Client: What is the target?

Consultant: It is the sulfurtransferase TusB, from Pseudomonadota. The site spans several strands, neighbouring helices and loops, mixing hydrophobic side chains with polar and acidic ones.

Client: Here is the target sequence: MILHTVNKSPSTSNTLQECLYSASSGDSVLFIEDGVYGATSAFKERLRDDLSYFVLQNDAAARGLSACLLTGQCQPVDYSGFVELTEQADSVCSWF

And the starting binder, a nanobody: EVQLLESGGGEVQPGGSLRLSCAASGFTGSDGMWSWYRQAPGKQREWVSTIYRSGGTSYAESVKGRFTISRDNAKNTLYLQMSSLRAEDTAVYYCARLRGSYGSPYSDGTFVWGQGTLVTVKP

Where do they meet?

Consultant: Numbering sequentially along each chain, binder Met33 and Tyr102 lie against target Phe54 and Leu85. The binder's CDR2 loop faces target Asp78 through Gln88, and its Ser35 hydrogen-bonds to target Gln75. All structures and binding changes here are computed, not measured.

Client: Is Tyr59→Leu + Gly109→Trp harmful or helpful to the complex?

Consultant: Very harmful, by prediction. Binder Tyr59 originally grazes target Gln57, while Gly109 in CDR3 skims target Leu51 and Ser52. The variant has no reliable pose. Tryptophan may not fit where glycine does, but the two mutations cannot be separated.

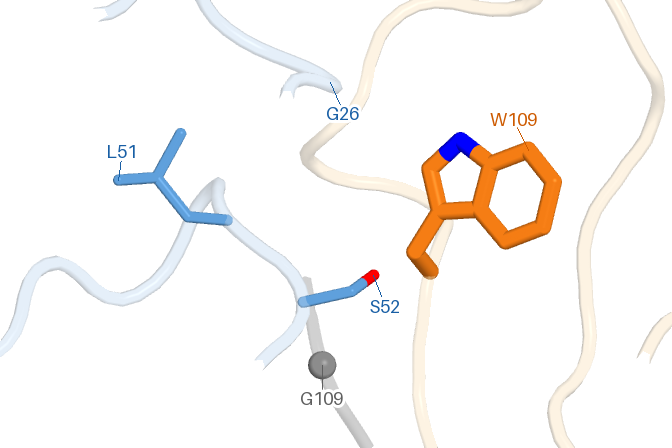
Gly109→Trp overlaid on the earlier pose, with the old residue gray, the new orange, and target Gly26, Leu51 and Ser52 blue. Throughout, dashed lines are the polar contacts of just the one model drawn; the text counts only contacts that most of the models share.

Client: I'm tempted to drop Tyr52→Asn. Would I miss a better binder?

Consultant: No, drop it; predicted binding falls sharply. This CDR2 tyrosine rests on the target helix at Gly81 and Glu84, and with asparagine the docking is uncertain. Glycine probably leaves a flat patch that the smaller amide cannot cover.

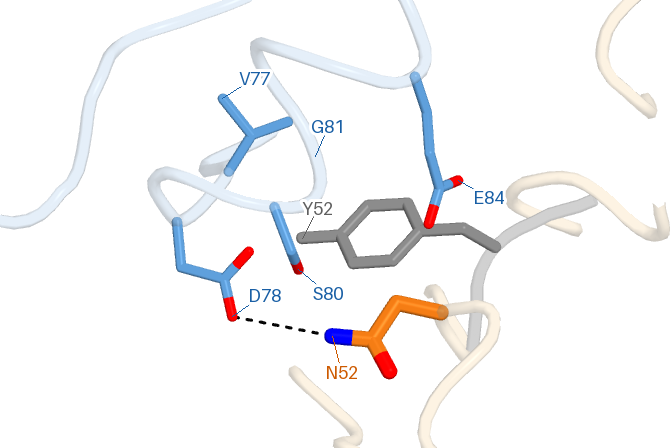
Tyr52→Asn beside target Asp78, Gly81 and Glu84.

Client: Could Arg53→Gly + Ser104→Tyr give a tighter hold?

Consultant: No, a looser one is expected. Binder Arg53 leans on target Gln88, and Ser104 in CDR3 just brushes target Gly26. With no dependable pose for the variant, either a floppier CDR2 or added CDR3 bulk could be responsible.

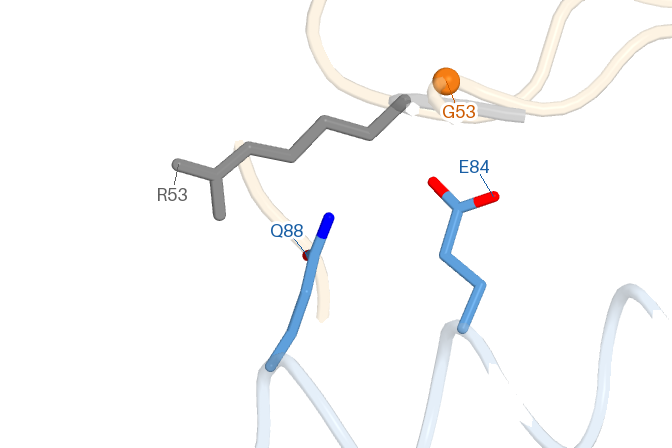
Arg53→Gly with target Glu84 and Gln88.

Client: Where does Ser58→Arg stand relative to the current lead?

Consultant: Far behind in predicted binding, so the starting design still leads. Ser58 in CDR2 touches target Asp78. Arginine offers the opposite charge to that aspartate, yet no convincing complex forms, perhaps because it is too long for the space.

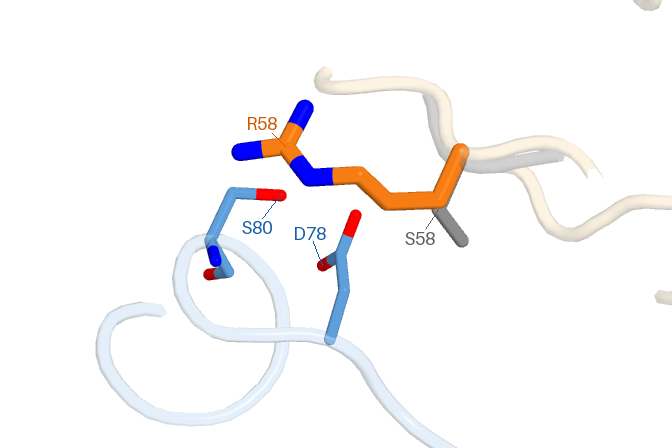
Ser58→Arg overlaid on the earlier pose, near target Asp78 and Ser80.

Client: Does Met33→Thr make this a weaker binder?

Consultant: Yes, much weaker in the model. Met33 in CDR1 reaches the hydrophobic target pair Phe54 and Leu85. Shorter, more polar threonine probably cannot fill that space, and the binder's placement becomes unclear.

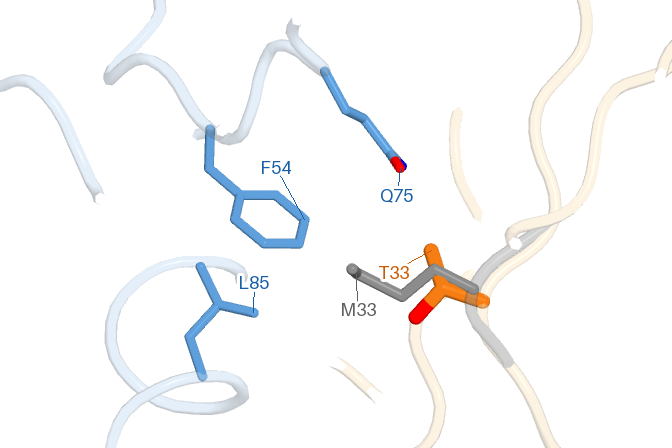
Met33→Thr overlaid on the earlier pose, with target Phe54, Gln75 and Leu85.

Client: Does Tyr52→Trp + Ser54→Gln help or harm?

Consultant: It harms predicted binding greatly. In the current lead, Tyr52 covers target Gly81 and Ser54 hydrogen-bonds to target Glu84. The variant lacks a trustworthy pose. Larger side chains may crowd the helix, though neither is tested alone.

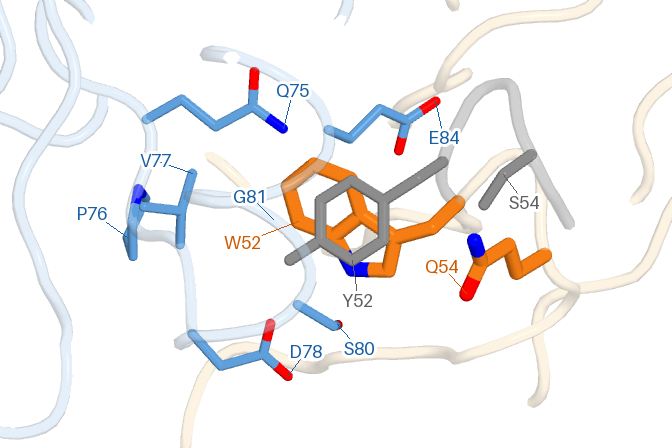
Tyr52→Trp + Ser54→Gln facing target Asp78, Ser80, Gly81 and Glu84.

Client: Would skipping Met33→Ala + Gly103→Ala mean missing a better binder?

Consultant: No, computed binding drops steeply. No settled pose replaces the one where Met33 meets target Phe54 and Leu85 and Gly103 in CDR3 skirts target Gly26 and Ser28. As with threonine, lost reach at position 33 is plausible, but the second mutation may contribute.

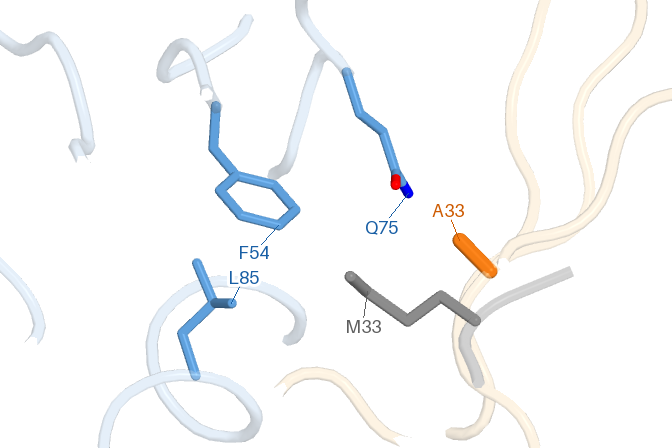
Met33→Ala opposite target Phe54, Gln75 and Leu85.

Client: Could Gly29→Val + Ser58→Leu tighten the hold?

Consultant: Yes, the predicted hold is far tighter, and this becomes the current lead. Where serine meets only target Asp78, Leu58 also reaches Gln57 and Val77. Position 29 in CDR1 has no lasting contact either way.

The pose shifts, and the binder's framework gains hydrogen bonds: Tyr37 to target Gln75, and the backbones of Arg45 and Trp47 to target Gly72 and Thr71, respectively. Losses include binder Ser54's bond to Glu84 and Arg53's contact with Gln88. Leucine's broader packing is a plausible cause, but the gain belongs to the pair.

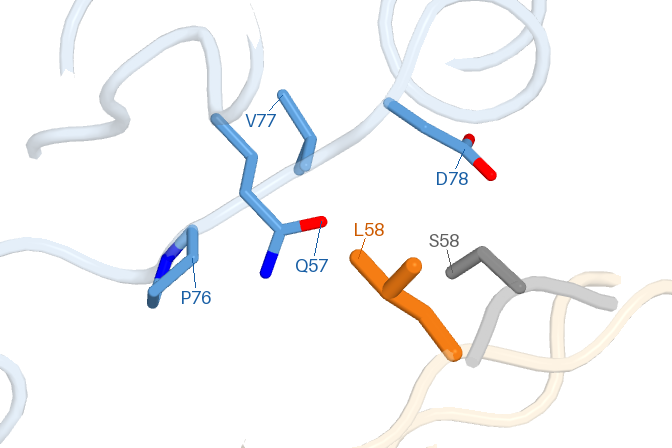
Ser58→Leu among target Gln57, Pro76, Val77 and Asp78.

Client: How does Thr57→Tyr compare with that lead?

Consultant: It is predicted to fall behind. Either CDR2 residue only grazes target Asp78, but the binder moves, losing the framework bonds from Tyr37 to target Gln75 and Arg45 to target Gly72. The cost seems indirect.

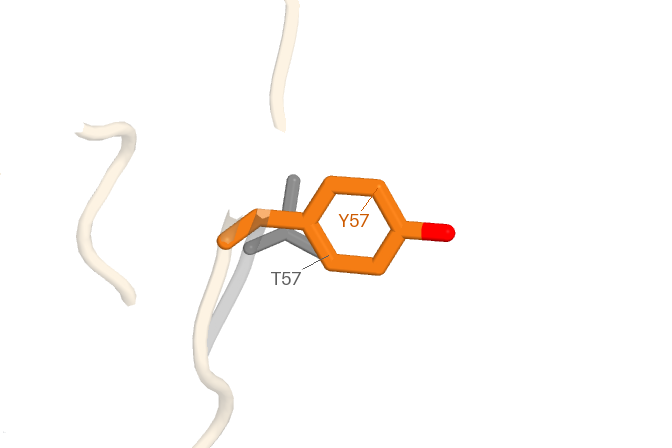
Thr57→Tyr, with no target residue close enough to draw.

Client: Does Tyr59→Ala + Thr110→Pro weaken binding?

Consultant: Yes, severely, according to the model. Ala59 loses a faint contact with target Gln57. Thr110 in CDR3 touches target Gly26 and hydrogen-bonds to Ser52, whereas proline merely rests against Ser52. Proline may constrain the loop awkwardly, or Tyr59 may support CDR2.

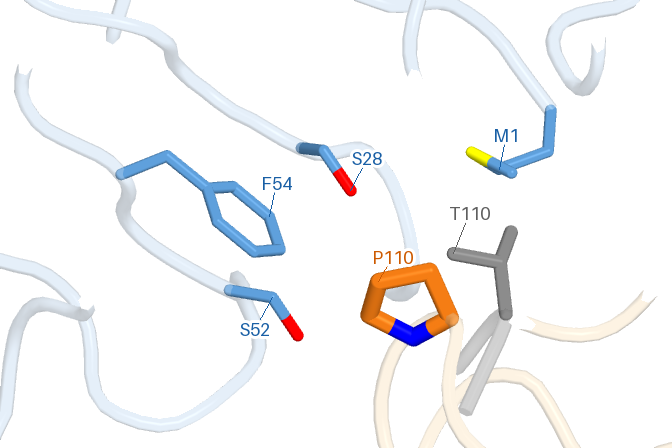
Thr110→Pro, with the earlier binder overlaid on the new pose, near target Ser28, Ser52 and Phe54.

Client: Is Ser35→Asn harmful or helpful?

Consultant: Neither; the prediction is roughly neutral. Both CDR1 side chains hydrogen-bond to target Gln75. The pose shifts and framework hydrogen bonds disappear, perhaps offset by new packing from binder Met33 and Tyr37. The current lead keeps serine.

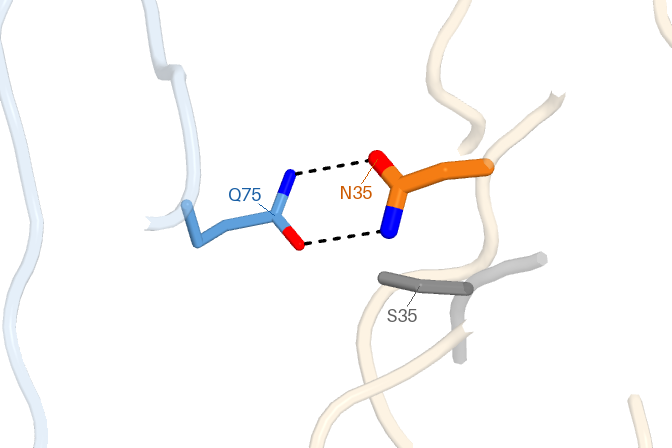
Ser35→Asn next to target Gln75.

Client: If I drop Thr110→Gly, do I miss a better binder?

Consultant: Yes, keep it; it is predicted to bind better and becomes the current lead. Glycine gives up threonine's contacts with target Gly26 and Ser52, so contacts do not explain the gain. Backbone freedom may let CDR3 settle better, which would also fit the proline result.

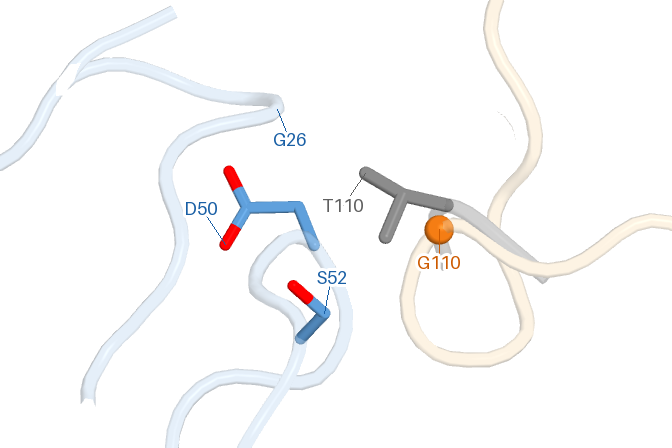
Thr110→Gly with target Gly26, Asp50 and Ser52.

Client: Could Leu58→Glu give a firmer hold?

Consultant: No, the modelled hold is far looser. Leucine's packing against target Gln57, Val77 and Asp78 gives way to a negative charge beside Asp78. Repulsion and lost hydrophobic contact probably both matter.

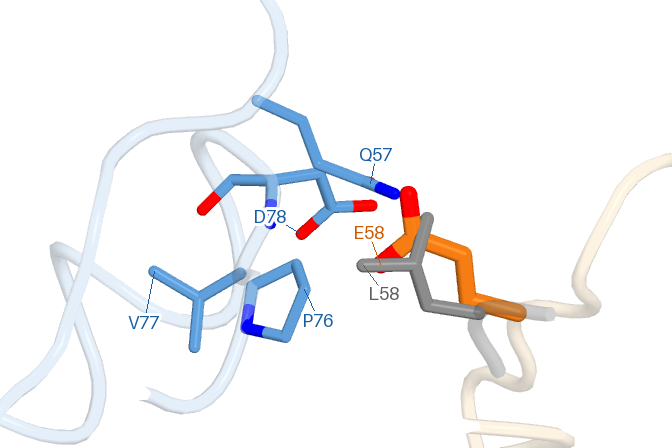
Leu58→Glu beside target Gln57, Val77 and Asp78.

Client: Where does Tyr59→Arg stand?

Consultant: Level with the current lead in predicted binding, so it is not carried forward. Both residues hardly reach target Gln57. A salt bridge that the lead makes between binder Arg53 and target Glu87 disappears without evident cost.

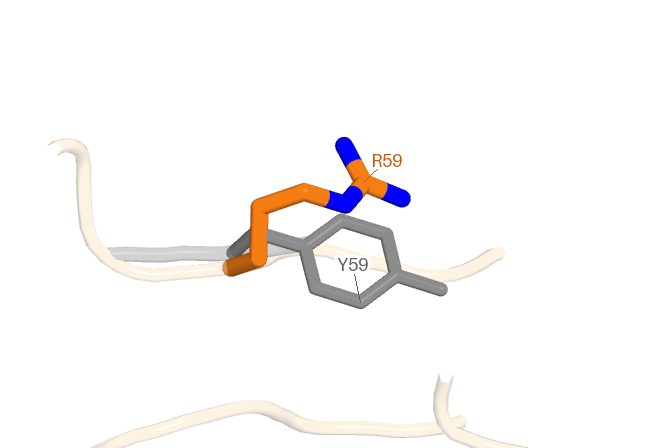
Tyr59→Arg, with no target residue within drawing range.

Client: Does Trp34→Met make a weaker binder?

Consultant: Not weaker; it is predicted to be stronger, and becomes the current lead. Neither CDR1 residue steadily touches the target, but the backbone of neighbouring Met33 gains a hydrogen bond to target Glu84. The smaller side chain may let the loop adjust.

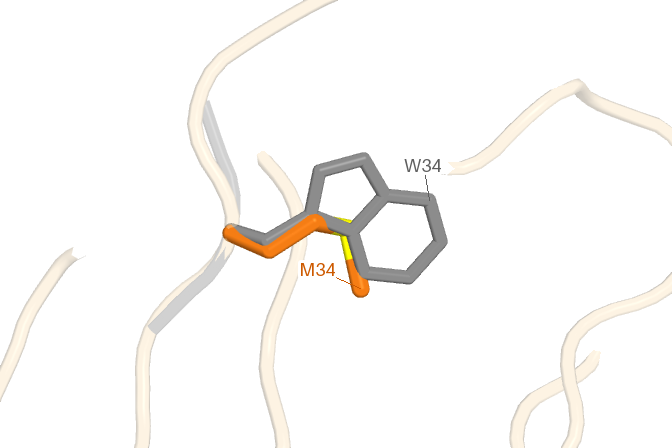
Trp34→Met, with no target residue near enough to show.

Client: Is Arg53→His + Phe111→Met harmful or helpful?

Consultant: Very harmful to computed binding. His53 keeps the backbone bond to target Glu84 but loses the Glu87 salt bridge. Phe111 in CDR3 lies against target Ser52 and Phe54, while methionine only brushes Gln75, and some framework contacts go too. Since the bridge seems dispensable in Tyr59→Arg, I suspect the lost ring, though no variant isolates it.

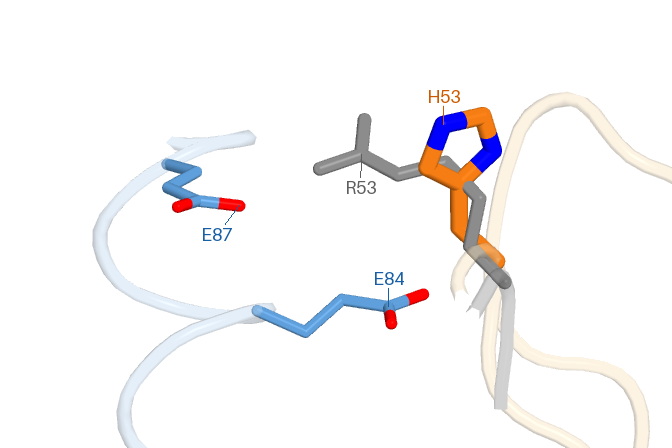
Arg53→His facing target Glu84 and Glu87.

Client: Which design is best overall?

Consultant: The one carrying Gly29→Val + Trp34→Met + Ser58→Leu + Thr110→Gly. It has a confidently modelled interface and is predicted to bind far better than the start.

Its sequence is: EVQLLESGGGEVQPGGSLRLSCAASGFTVSDGMMSWYRQAPGKQREWVSTIYRSGGTLYAESVKGRFTISRDNAKNTLYLQMSSLRAEDTAVYYCARLRGSYGSPYSDGGFVWGQGTLVTVKP

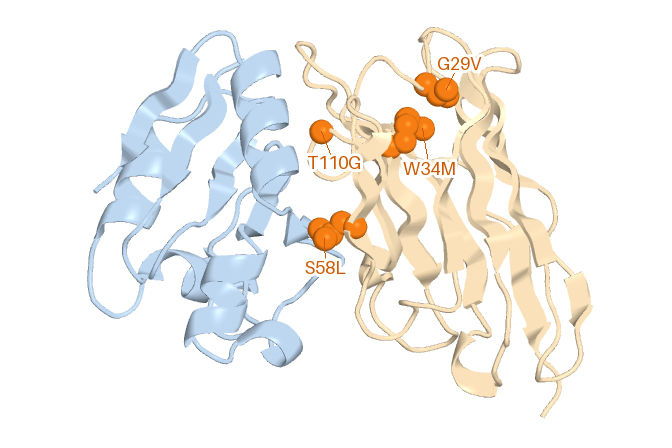
The final complex, target pale blue and binder pale orange, with side chains that differ from the start as orange spheres.

Client: What does this target want from a binder?

Consultant: The predictions favor well-fitted hydrophobic contacts: a long Met33 against target Leu85, an aromatic Tyr52 over target Gly81, a nonpolar Leu58 beside target Val77, and Leu98 and Phe111 on target Phe54. Around these, binder Ser35, Tyr37 and Thr50 hydrogen-bond to target Gln75, while framework Arg45 and Trp47 hold the target loop at Thr71 and Gly72. Away from direct contact, methionine is favored at binder position 34 and glycine at 110.

They argue against short side chains at binder position 33, asparagine at 52, tyrosine at 57, and glutamate or arginine at 58, even though arginine looks complementary to target Asp78. Tryptophan at 52 or 109, proline at 110 and replacing Phe111 also look risky, but that evidence comes only from paired mutations.